# Helical minibinder substitutions against a macroH2A1-like putative phosphatase

This site asks a binder to cover a few nonpolar side chains set among arginine, lysine, glutamate and glutamine. Covering them also strips water from their polar neighbours, which then need replacement partners. The target is a putative phosphatase resembling the C-terminal domain of histone macroH2A1, and the binder is an 81-residue helical miniprotein. All structures and binding effects here, however plausible, are predictions rather than measurements.

Target sequence: MNIIRGDLIELAKAGIFDVIIHGCNCQCRMGRGIALTIKQQFPEAYAADCQTEIGDRNKLGTFTSVDIDRDGFNFTIVNGYTQFHWQGEGVLADYDAIRSVFRSVKQKFAGKRIGYPKIGAGLAKGDWEIIAAIVESELAGENHTYVEFVSQ

Starting binder: MSELKIEELKEKMDEVFEIVKEFIDEFGMSEKVREAFDNYRDIFDEAFEIIAKEAPEGLEQFVENYIFDMLDLLEEIIEEE

Computed backbone of the complex, before any changes:
């Protein structure tokens, strides 16, 4: 697994990635963490999420995406549906959904430079060792990079 | 949804934003709360325009969900203070 330290969104703006992926709940709520930053800076991604049915469990394991082509930016944002709700007891991350999202991302974005954060391991309480193994397996042979966030 | 109805929905939401702003000002809430609220108004304007163009039939659900989304965020910031 390629690992760099930095800010995924700033790296995408700088042209380091063709595609960035972040985890979304199925409730059309980009309210915390990197999803909130994406909502604030790229309302296009938020609008794409909000055009889906609120609370639809069939979204789990799928994604929506939007191409950003403005202000010198040229990359794709992927809203990966990796958990059902933002609230609940225990682990909110859905490991089968994470696997399906990354498999579908490989199918659509083969050959692209793909960047992603610690999907499912923060507020969703997923085990990053498990998730990282899933990502390595599903993106095998692709140019993909885990961006470990470094606060400034 | 007709263009007039879309405009009426936007105007109603602008009134909601003004009411929330008055509460923020009256209760002397922090600069962090005010900045978060201002950002949410800007996000709403951009997302509303996109959805109005691409899928106007979903605007009423978007507006309703956005109100709760904004209130949940503001509440979390206030609780952290």
């Amino acid at each position: 697994m390629n690992i760099i330290r930095g800010d995924l969104i700033e790296l995408a703006k700088a042209g380091i990635f063709d595609v960035i992926i972040h985890g979304c709940n199925c409730q059309c709520r980009m309210g915390r963490g990197i999803a909130l930053t994406i909502k604030q800076q790229f309302p296009e991604a938020y609008a794409a999420d909000c055009q889906t049915e609120i609370g639809d469990r069939n979204k789990l394991g799928t994604f929506t995406s939007v191409d950003i082509d403005r202000d010198g930016f040229n990359f794709t944002i992927v809203n990966g549906y990796t958990q059902f709700h933002w609230q609940g007891e225990g682990v909110l991350a859905d490991y089968d959904a994470i696997r399906s999202v990354f498999r579908s991302v490989k199918q659509k974005f083969a050959g692209k430079r793909i960047g992603y954060p610690k999907i499912g391991a923060g507020l969703a309480k997923g085990d990053w060792e498990i998730i990282a193994a899933i990502v390595e397996s599903e993106l095998a042979g692709e140019n993909h990079t885990y961006v470990e966030f470094v606060s400034q | 949804m007709s263009e007039l109805k879309i405009e009426e929905l936007k105007e109603k939401m602008d009134e909601v934003f003004e009411i929330v702003k008055e509460f923020i000002d009256e209760f002397g809430m922090s600069e962090k709360v005010r900045e978060a609220f201002d950002n949410y108004r800007d996000i709403f304007d951009e997302a509303f325009e996109i959805i109005a163009k691409e899928a106007p039939e979903g605007l009423e659900q978007f507006v309703e969900n956005y109100i709760f989304d904004m209130l949940d965020l503001l509440e979390e910031i206030i609780e952290e203070e």

The binder's helix 2 lies along the target's helical stretch from Lys39 to Gln51, while helix 3 reaches the target loop bearing Cys28, Arg29 and Arg32. Each mutant is built on and compared with the incumbent, the best design so far. Substitutions are always in the binder.

## Glu54 to Lys, Phe68 to Glu

Glu54 to Lys with Phe68 to Glu is predicted to disfavor complex formation strongly. In the incumbent, Glu54 on helix 2 hydrogen-bonds to target Gln51, and Phe68 on helix 3 only grazes target Arg29. The mutant has no reliable modelled placement, so its contacts are unknown. Lysine cannot accept a hydrogen bond as glutamate does, but losing the large nonpolar Phe68 may also matter.

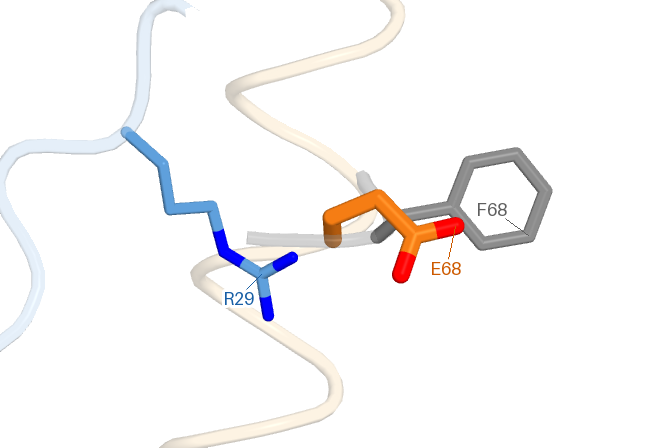
Phe68 to Glu near target Arg29, with the old side chain gray, the new one orange and target residues blue. Only one of the repeated predictions is pictured each time, with dashes for its possible hydrogen bonds; the text follows the consensus of the predictions, so the two can differ.

## Glu54 to Leu, Asp69 to Glu

The variant with Glu54 to Leu and Asp69 to Glu is expected to bind far less avidly than the incumbent. Asp69 on helix 3 rests against target Arg29, forms a salt bridge with Lys39 and hydrogen-bonds to Tyr46. No convincing complex emerges for the mutant. Glutamate keeps the charge but may overreach this network, and leucine cannot hydrogen-bond to target Gln51.

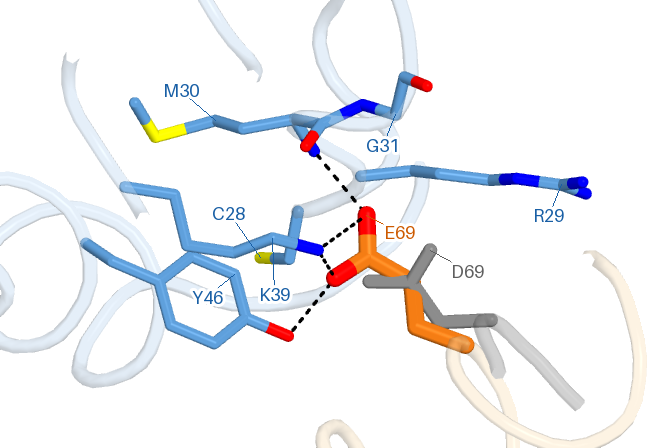
Asp69 to Glu among target Cys28, Arg29, Lys39 and Tyr46.

## Tyr40 to Val, Glu46 to Arg

What Tyr40 to Val and Glu46 to Arg produce is much weaker predicted binding. Both sit on helix 2, where Tyr40 leans on and hydrogen-bonds to target Lys39, and Glu46 lies against target Pro43. The mutant's position is unresolved. Valine lacks tyrosine's reach and hydroxyl, while arginine may be unwelcome near target Arg70.

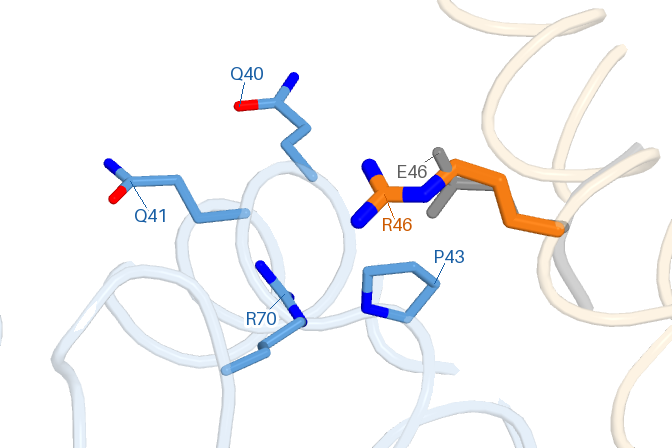
Glu46 to Arg with target Gln40, Gln41, Pro43 and Arg70.

## Glu46 to Asn, Glu76 to Lys

With Glu46 to Asn and Glu76 to Lys applied, modelled binding is much reduced. Asn46 keeps the contact with target Pro43. On helix 3, Glu76's salt bridge to target Arg32 disappears, and Lys76 merely brushes target Trp86. Binder Ile51 also replaces Ala55 against target Gln51. Reversing a charge opposite an arginine is the likelier cause, though it is not tested alone.

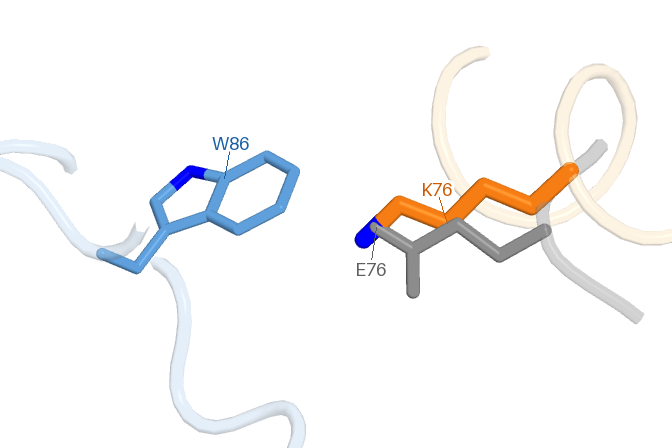
Glu76 to Lys near target Trp86, with the old binder superimposed on the new pose.

## Ile50 to Ser, Glu54 to Ala

The predicted effect on affinity of Ile50 to Ser with Glu54 to Ala is severely detrimental. Ile50 on helix 2 covers target Glu44 and Ala47, whereas serine reaches only Glu44. Ala54 makes no lasting contact. Binder Ile43 and Ala47 lose target Tyr46, and Asn65 loses its bond to the target Cys28 backbone. Binder Glu46 pairs with target Arg70 but nears the like-charged Glu44. Shortening both side chains seems to loosen the wider interface.

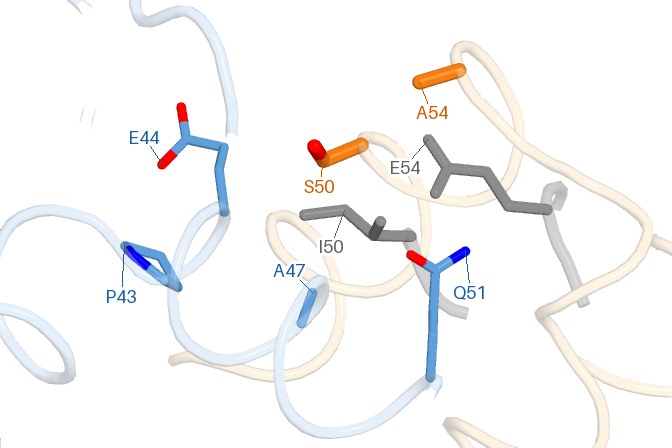
Ile50 to Ser and Glu54 to Ala opposite target Pro43, Glu44, Ala47 and Gln51.

## Ala47 to Arg, Glu54 to Met

Ala47 to Arg with Glu54 to Met gives what is expected to be a far looser binder than the incumbent. Binder Ala47 on helix 2 sits against target Tyr46, probably with little room for arginine. Methionine is a poor substitute for glutamate's hydrogen bond to target Gln51. Without a dependable model of the complex, both explanations remain inferences.

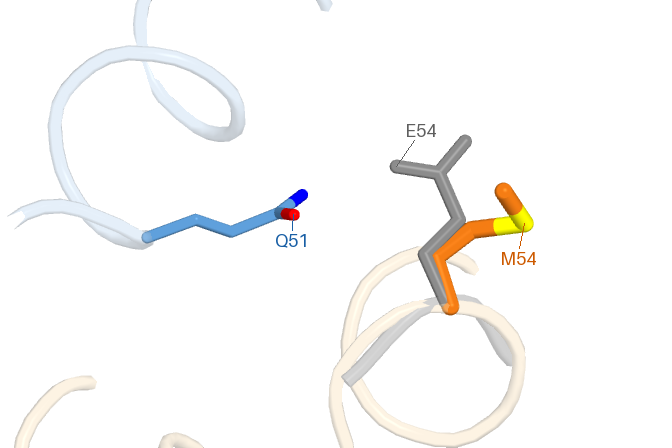
Glu54 to Met beside target Gln51, with the mutant superimposed on the earlier design's pose.

## Glu46 to Lys, Glu54 to Gly

Glu46 to Lys with Glu54 to Gly is computed to disfavor complex formation by a wide margin, and no trustworthy arrangement is found. Lysine reverses the charge beside target Pro43. Glycine removes the side chain that bonds to target Gln51 and tends to destabilize helices. Every mutant lacking Glu54 fares badly, which suggests that it matters, although each carries a second substitution.

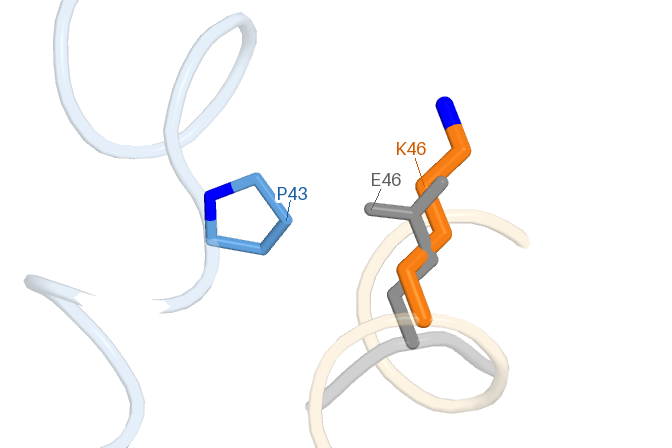
Glu46 to Lys beside target Pro43.

## Asn65 to Tyr, Asp69 to Tyr

The variant with Asn65 to Tyr and Asp69 to Tyr is predicted to bind much less avidly than the incumbent. Asn65 on helix 3 hydrogen-bonds to target Arg29 and the Cys28 backbone, and touches target Ile54. The mutant cannot be placed with any certainty. Two aromatic rings probably crowd a space suited to short polar groups, and Asp69's charge is no longer available to target Lys39.

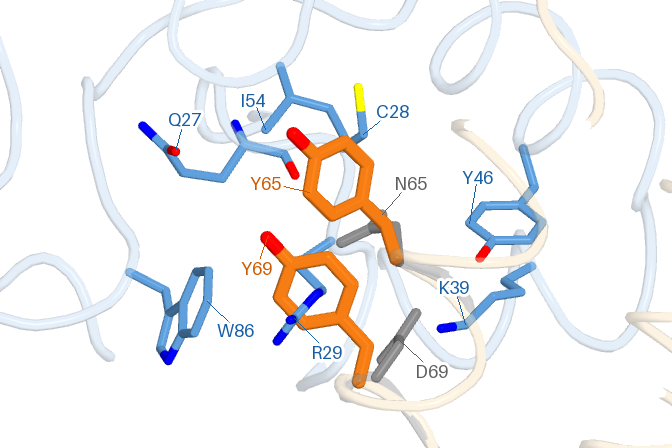
Asn65 to Tyr and Asp69 to Tyr near target Cys28, Arg29, Lys39, Tyr46 and Ile54, with the mutant superimposed on the earlier design's pose.

## Ile43 to Asp, Ala55 to His

What Ile43 to Asp and Ala55 to His produce is weaker predicted binding. Ile43 on helix 2 nestles among target Lys39, Gln40 and Tyr46, but aspartate keeps only Gln40, to which it hydrogen-bonds. In the binder's loop, Ala55 touches target Gln51, whereas histidine skims target Glu44 and Val66. The binder shifts, moving its Ala47 from target Tyr46 to Pro43. The new hydrogen bond apparently does not repay the lost nonpolar contact.

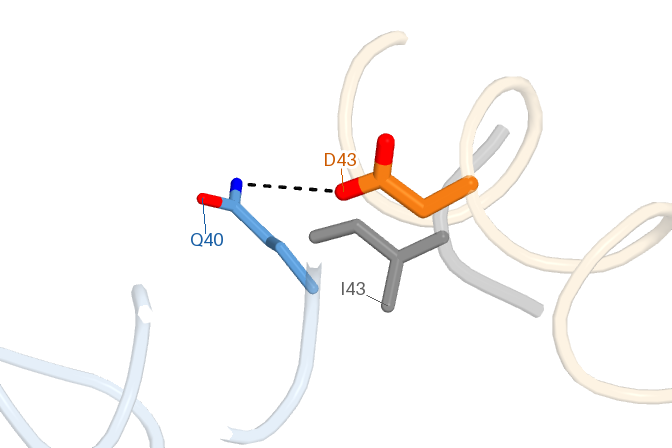
Ile43 to Asp beside target Gln40, with the old binder superimposed on the new pose.

## Ile43 to Phe, Asp72 to Ala

With Ile43 to Phe and Asp72 to Ala applied, predicted binding is greatly reduced, and the modelled complex is too uncertain to interpret. Phenylalanine is nonpolar but may be too bulky for isoleucine's niche. Alanine cannot make the salt bridge that Asp72 on helix 3 forms with target Arg29. Either loss could be responsible.

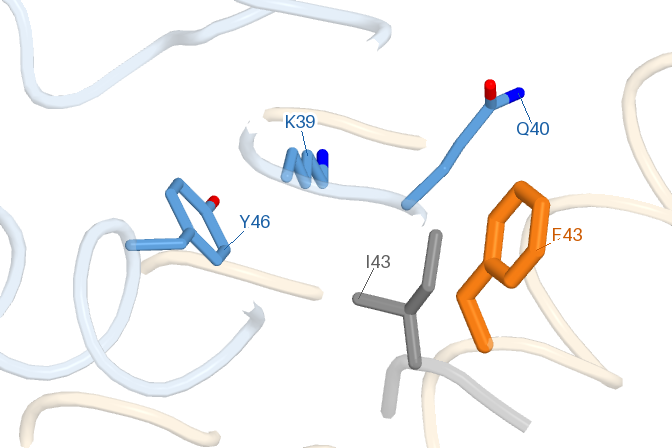
Ile43 to Phe among target Lys39, Gln40 and Tyr46.

## Ala47 to Pro, Asp72 to Ser

The expected effect on affinity of Ala47 to Pro with Asp72 to Ser is strongly detrimental. No credible binding geometry results. Proline lacks a backbone amide hydrogen and may kink helix 2 where it meets target Tyr46. Serine, like alanine before it, offers no countercharge to target Arg29.

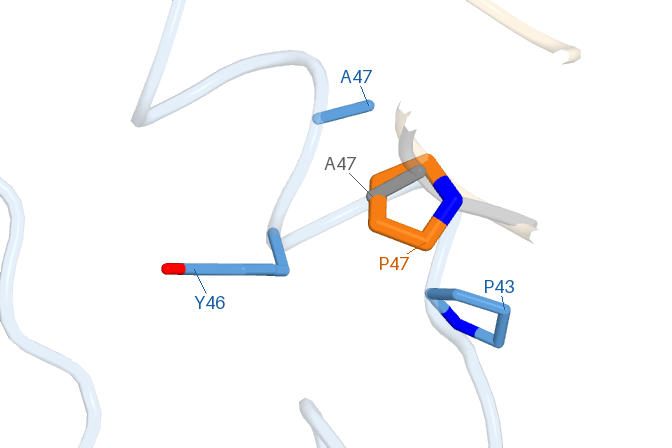
Ala47 to Pro facing target Pro43, Tyr46 and Ala47.

## Ile43 to His, Leu73 to Glu

Ile43 to His with Leu73 to Glu yields a much looser predicted binder than the incumbent. His43 retains only target Gln40. Leu73 on helix 3 lightly touches target Gly31 and Leu36, while Glu73 just reaches target Arg29. The binder slides, its Ala47 again leaves target Tyr46, and Tyr40 loses its hydrogen bond to target Lys39. The resemblance to the Asp43 mutant points to position 43 as the source of the shift.

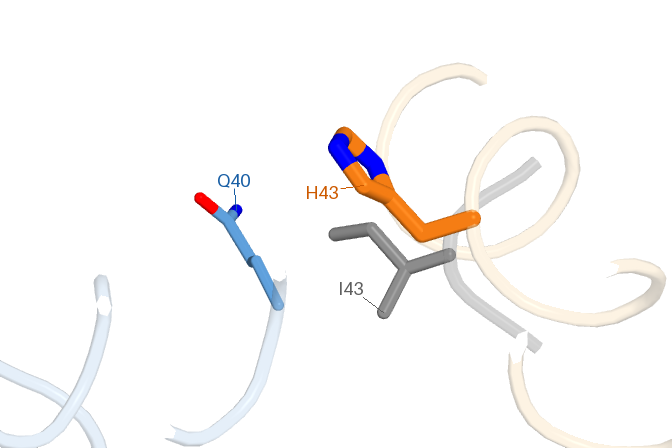
Ile43 to His beside target Gln40, with the old binder superimposed on the new pose.

## Ala55 to Arg, Leu73 to Tyr

Ala55 to Arg with Leu73 to Tyr is expected to favor complex formation. Arg55 keeps the contact with target Gln51 and adds a hydrogen bond to its backbone, a good use for a long donor side chain. Tyr73 settles against target Leu36, which leucine hardly reaches, and binder Ile51 also meets target Gln51. Either substitution may contribute, and both are carried forward in the new incumbent.

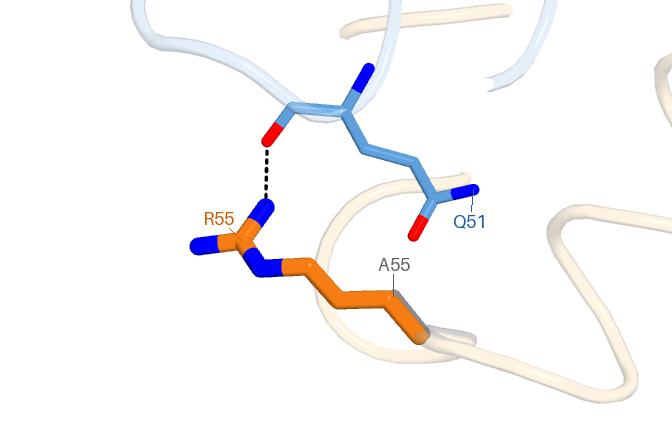
Ala55 to Arg beside target Gln51.

## Gly58 to Ala, Tyr73 to Glu

The variant with Gly58 to Ala and Tyr73 to Glu is predicted to bind more avidly than the incumbent. Glu73 trades the contact with target Leu36 for a salt bridge to Arg32. Ala58 faintly touches target Cys50 and Gln51, where glycine has no steady contact, and may stiffen helix 3. Binder Gln61 gains a hydrogen bond to the target Cys50 backbone, while Tyr40 loses its bond to target Lys39.

The credit cannot be divided, and this mutant becomes the incumbent. Its result suggests that Glu73 was not the main liability when paired with His43, although the backgrounds differ.

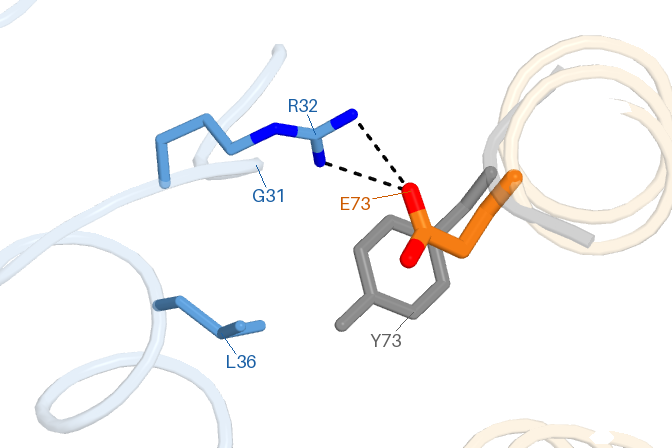
Tyr73 to Glu with target Gly31, Arg32 and Leu36.

## Ile51 to Val, Arg55 to Met

What Ile51 to Val and Arg55 to Met produce is weaker computed binding. Ile51 on helix 2 spans target Ala47 and Gln51, whereas valine meets target Pro43 and Ala47. Met55 gives up the backbone hydrogen bond and lies against target Glu44, Ala47 and Ala48. The binder moves, pulling Ile43 off target Lys39 and Tyr46. The hold on target Gln51 may help keep helix 2 in register.

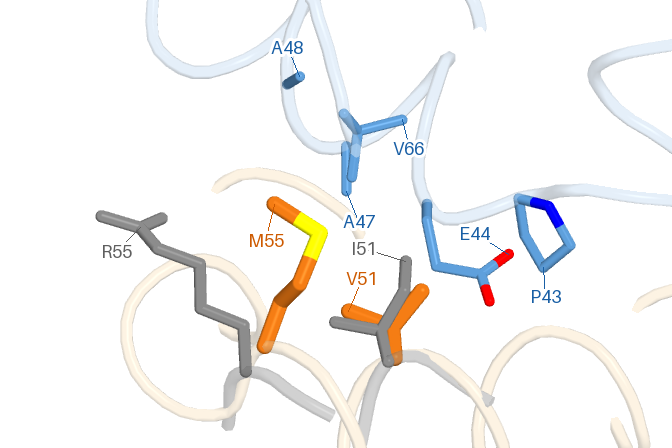
Ile51 to Val and Arg55 to Met near target Pro43, Glu44, Ala47, Ala48 and Val66, with the old binder superimposed on the new pose.

## Ile43 to Glu, Asn65 to Ala

With Ile43 to Glu and Asn65 to Ala applied, binding is expected to be reduced. Glu43 hydrogen-bonds to target Gln40 but abandons Lys39 and Tyr46. Ala65 touches target Cys50 and forfeits asparagine's bonds to Cys28 and Arg29. As with the other polar residues at position 43, the binder shifts and its Ala47 moves from target Tyr46 to Pro43.

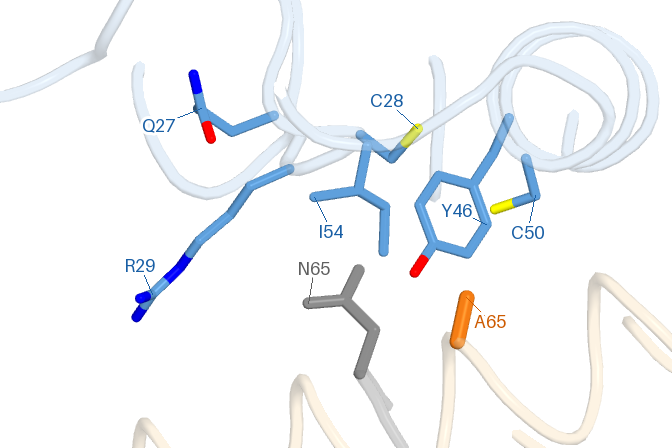
Asn65 to Ala among target Cys28, Arg29, Tyr46, Cys50 and Ile54.

## The final design

The best design overall differs from the start by Ala55 to Arg, Gly58 to Ala and Leu73 to Glu. It is predicted to bind far better than the start, with a confidently modelled interface.

Final binder: MSELKIEELKEKMDEVFEIVKEFIDEFGMSEKVREAFDNYRDIFDEAFEIIAKERPEALEQFVENYIFDMLDELEEIIEEE

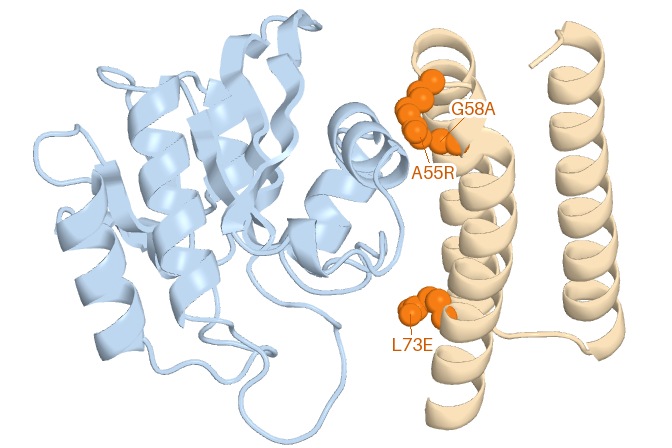
The final complex, with the target pale blue, the binder pale orange and side chains that differ from the start as orange spheres.

## What this target wants from a binder

Because all substitutions come in pairs, preferences at single positions are inferences. The predictions favor a nonpolar centre, with binder Ile43, Ala47, Phe62 and Tyr66 around target Tyr46, and Ile50 and Ile51 over target Ala47. Position 43 appears to need a branched aliphatic side chain, and position 47 a small, helix-friendly one.

Around that centre, they favor well-placed hydrogen bonds: Glu54 and Arg55 to target Gln51, Gln61 to the backbone of target Cys50 and Thr52, and Asn65 to target Cys28 and Arg29. Helix 3 does best with an acidic face, matching Asp69 to target Lys39, Asp72 to Arg29, and Glu73 and Glu76 to Arg32.

The predictions argue against polar or aromatic residues at binder position 43, bulk or proline at 47, larger side chains at 65 and 69, and removing the acids at 46, 54, 72 or 76. New contacts that come with a shift away from target Tyr46 consistently accompany weaker predicted binding.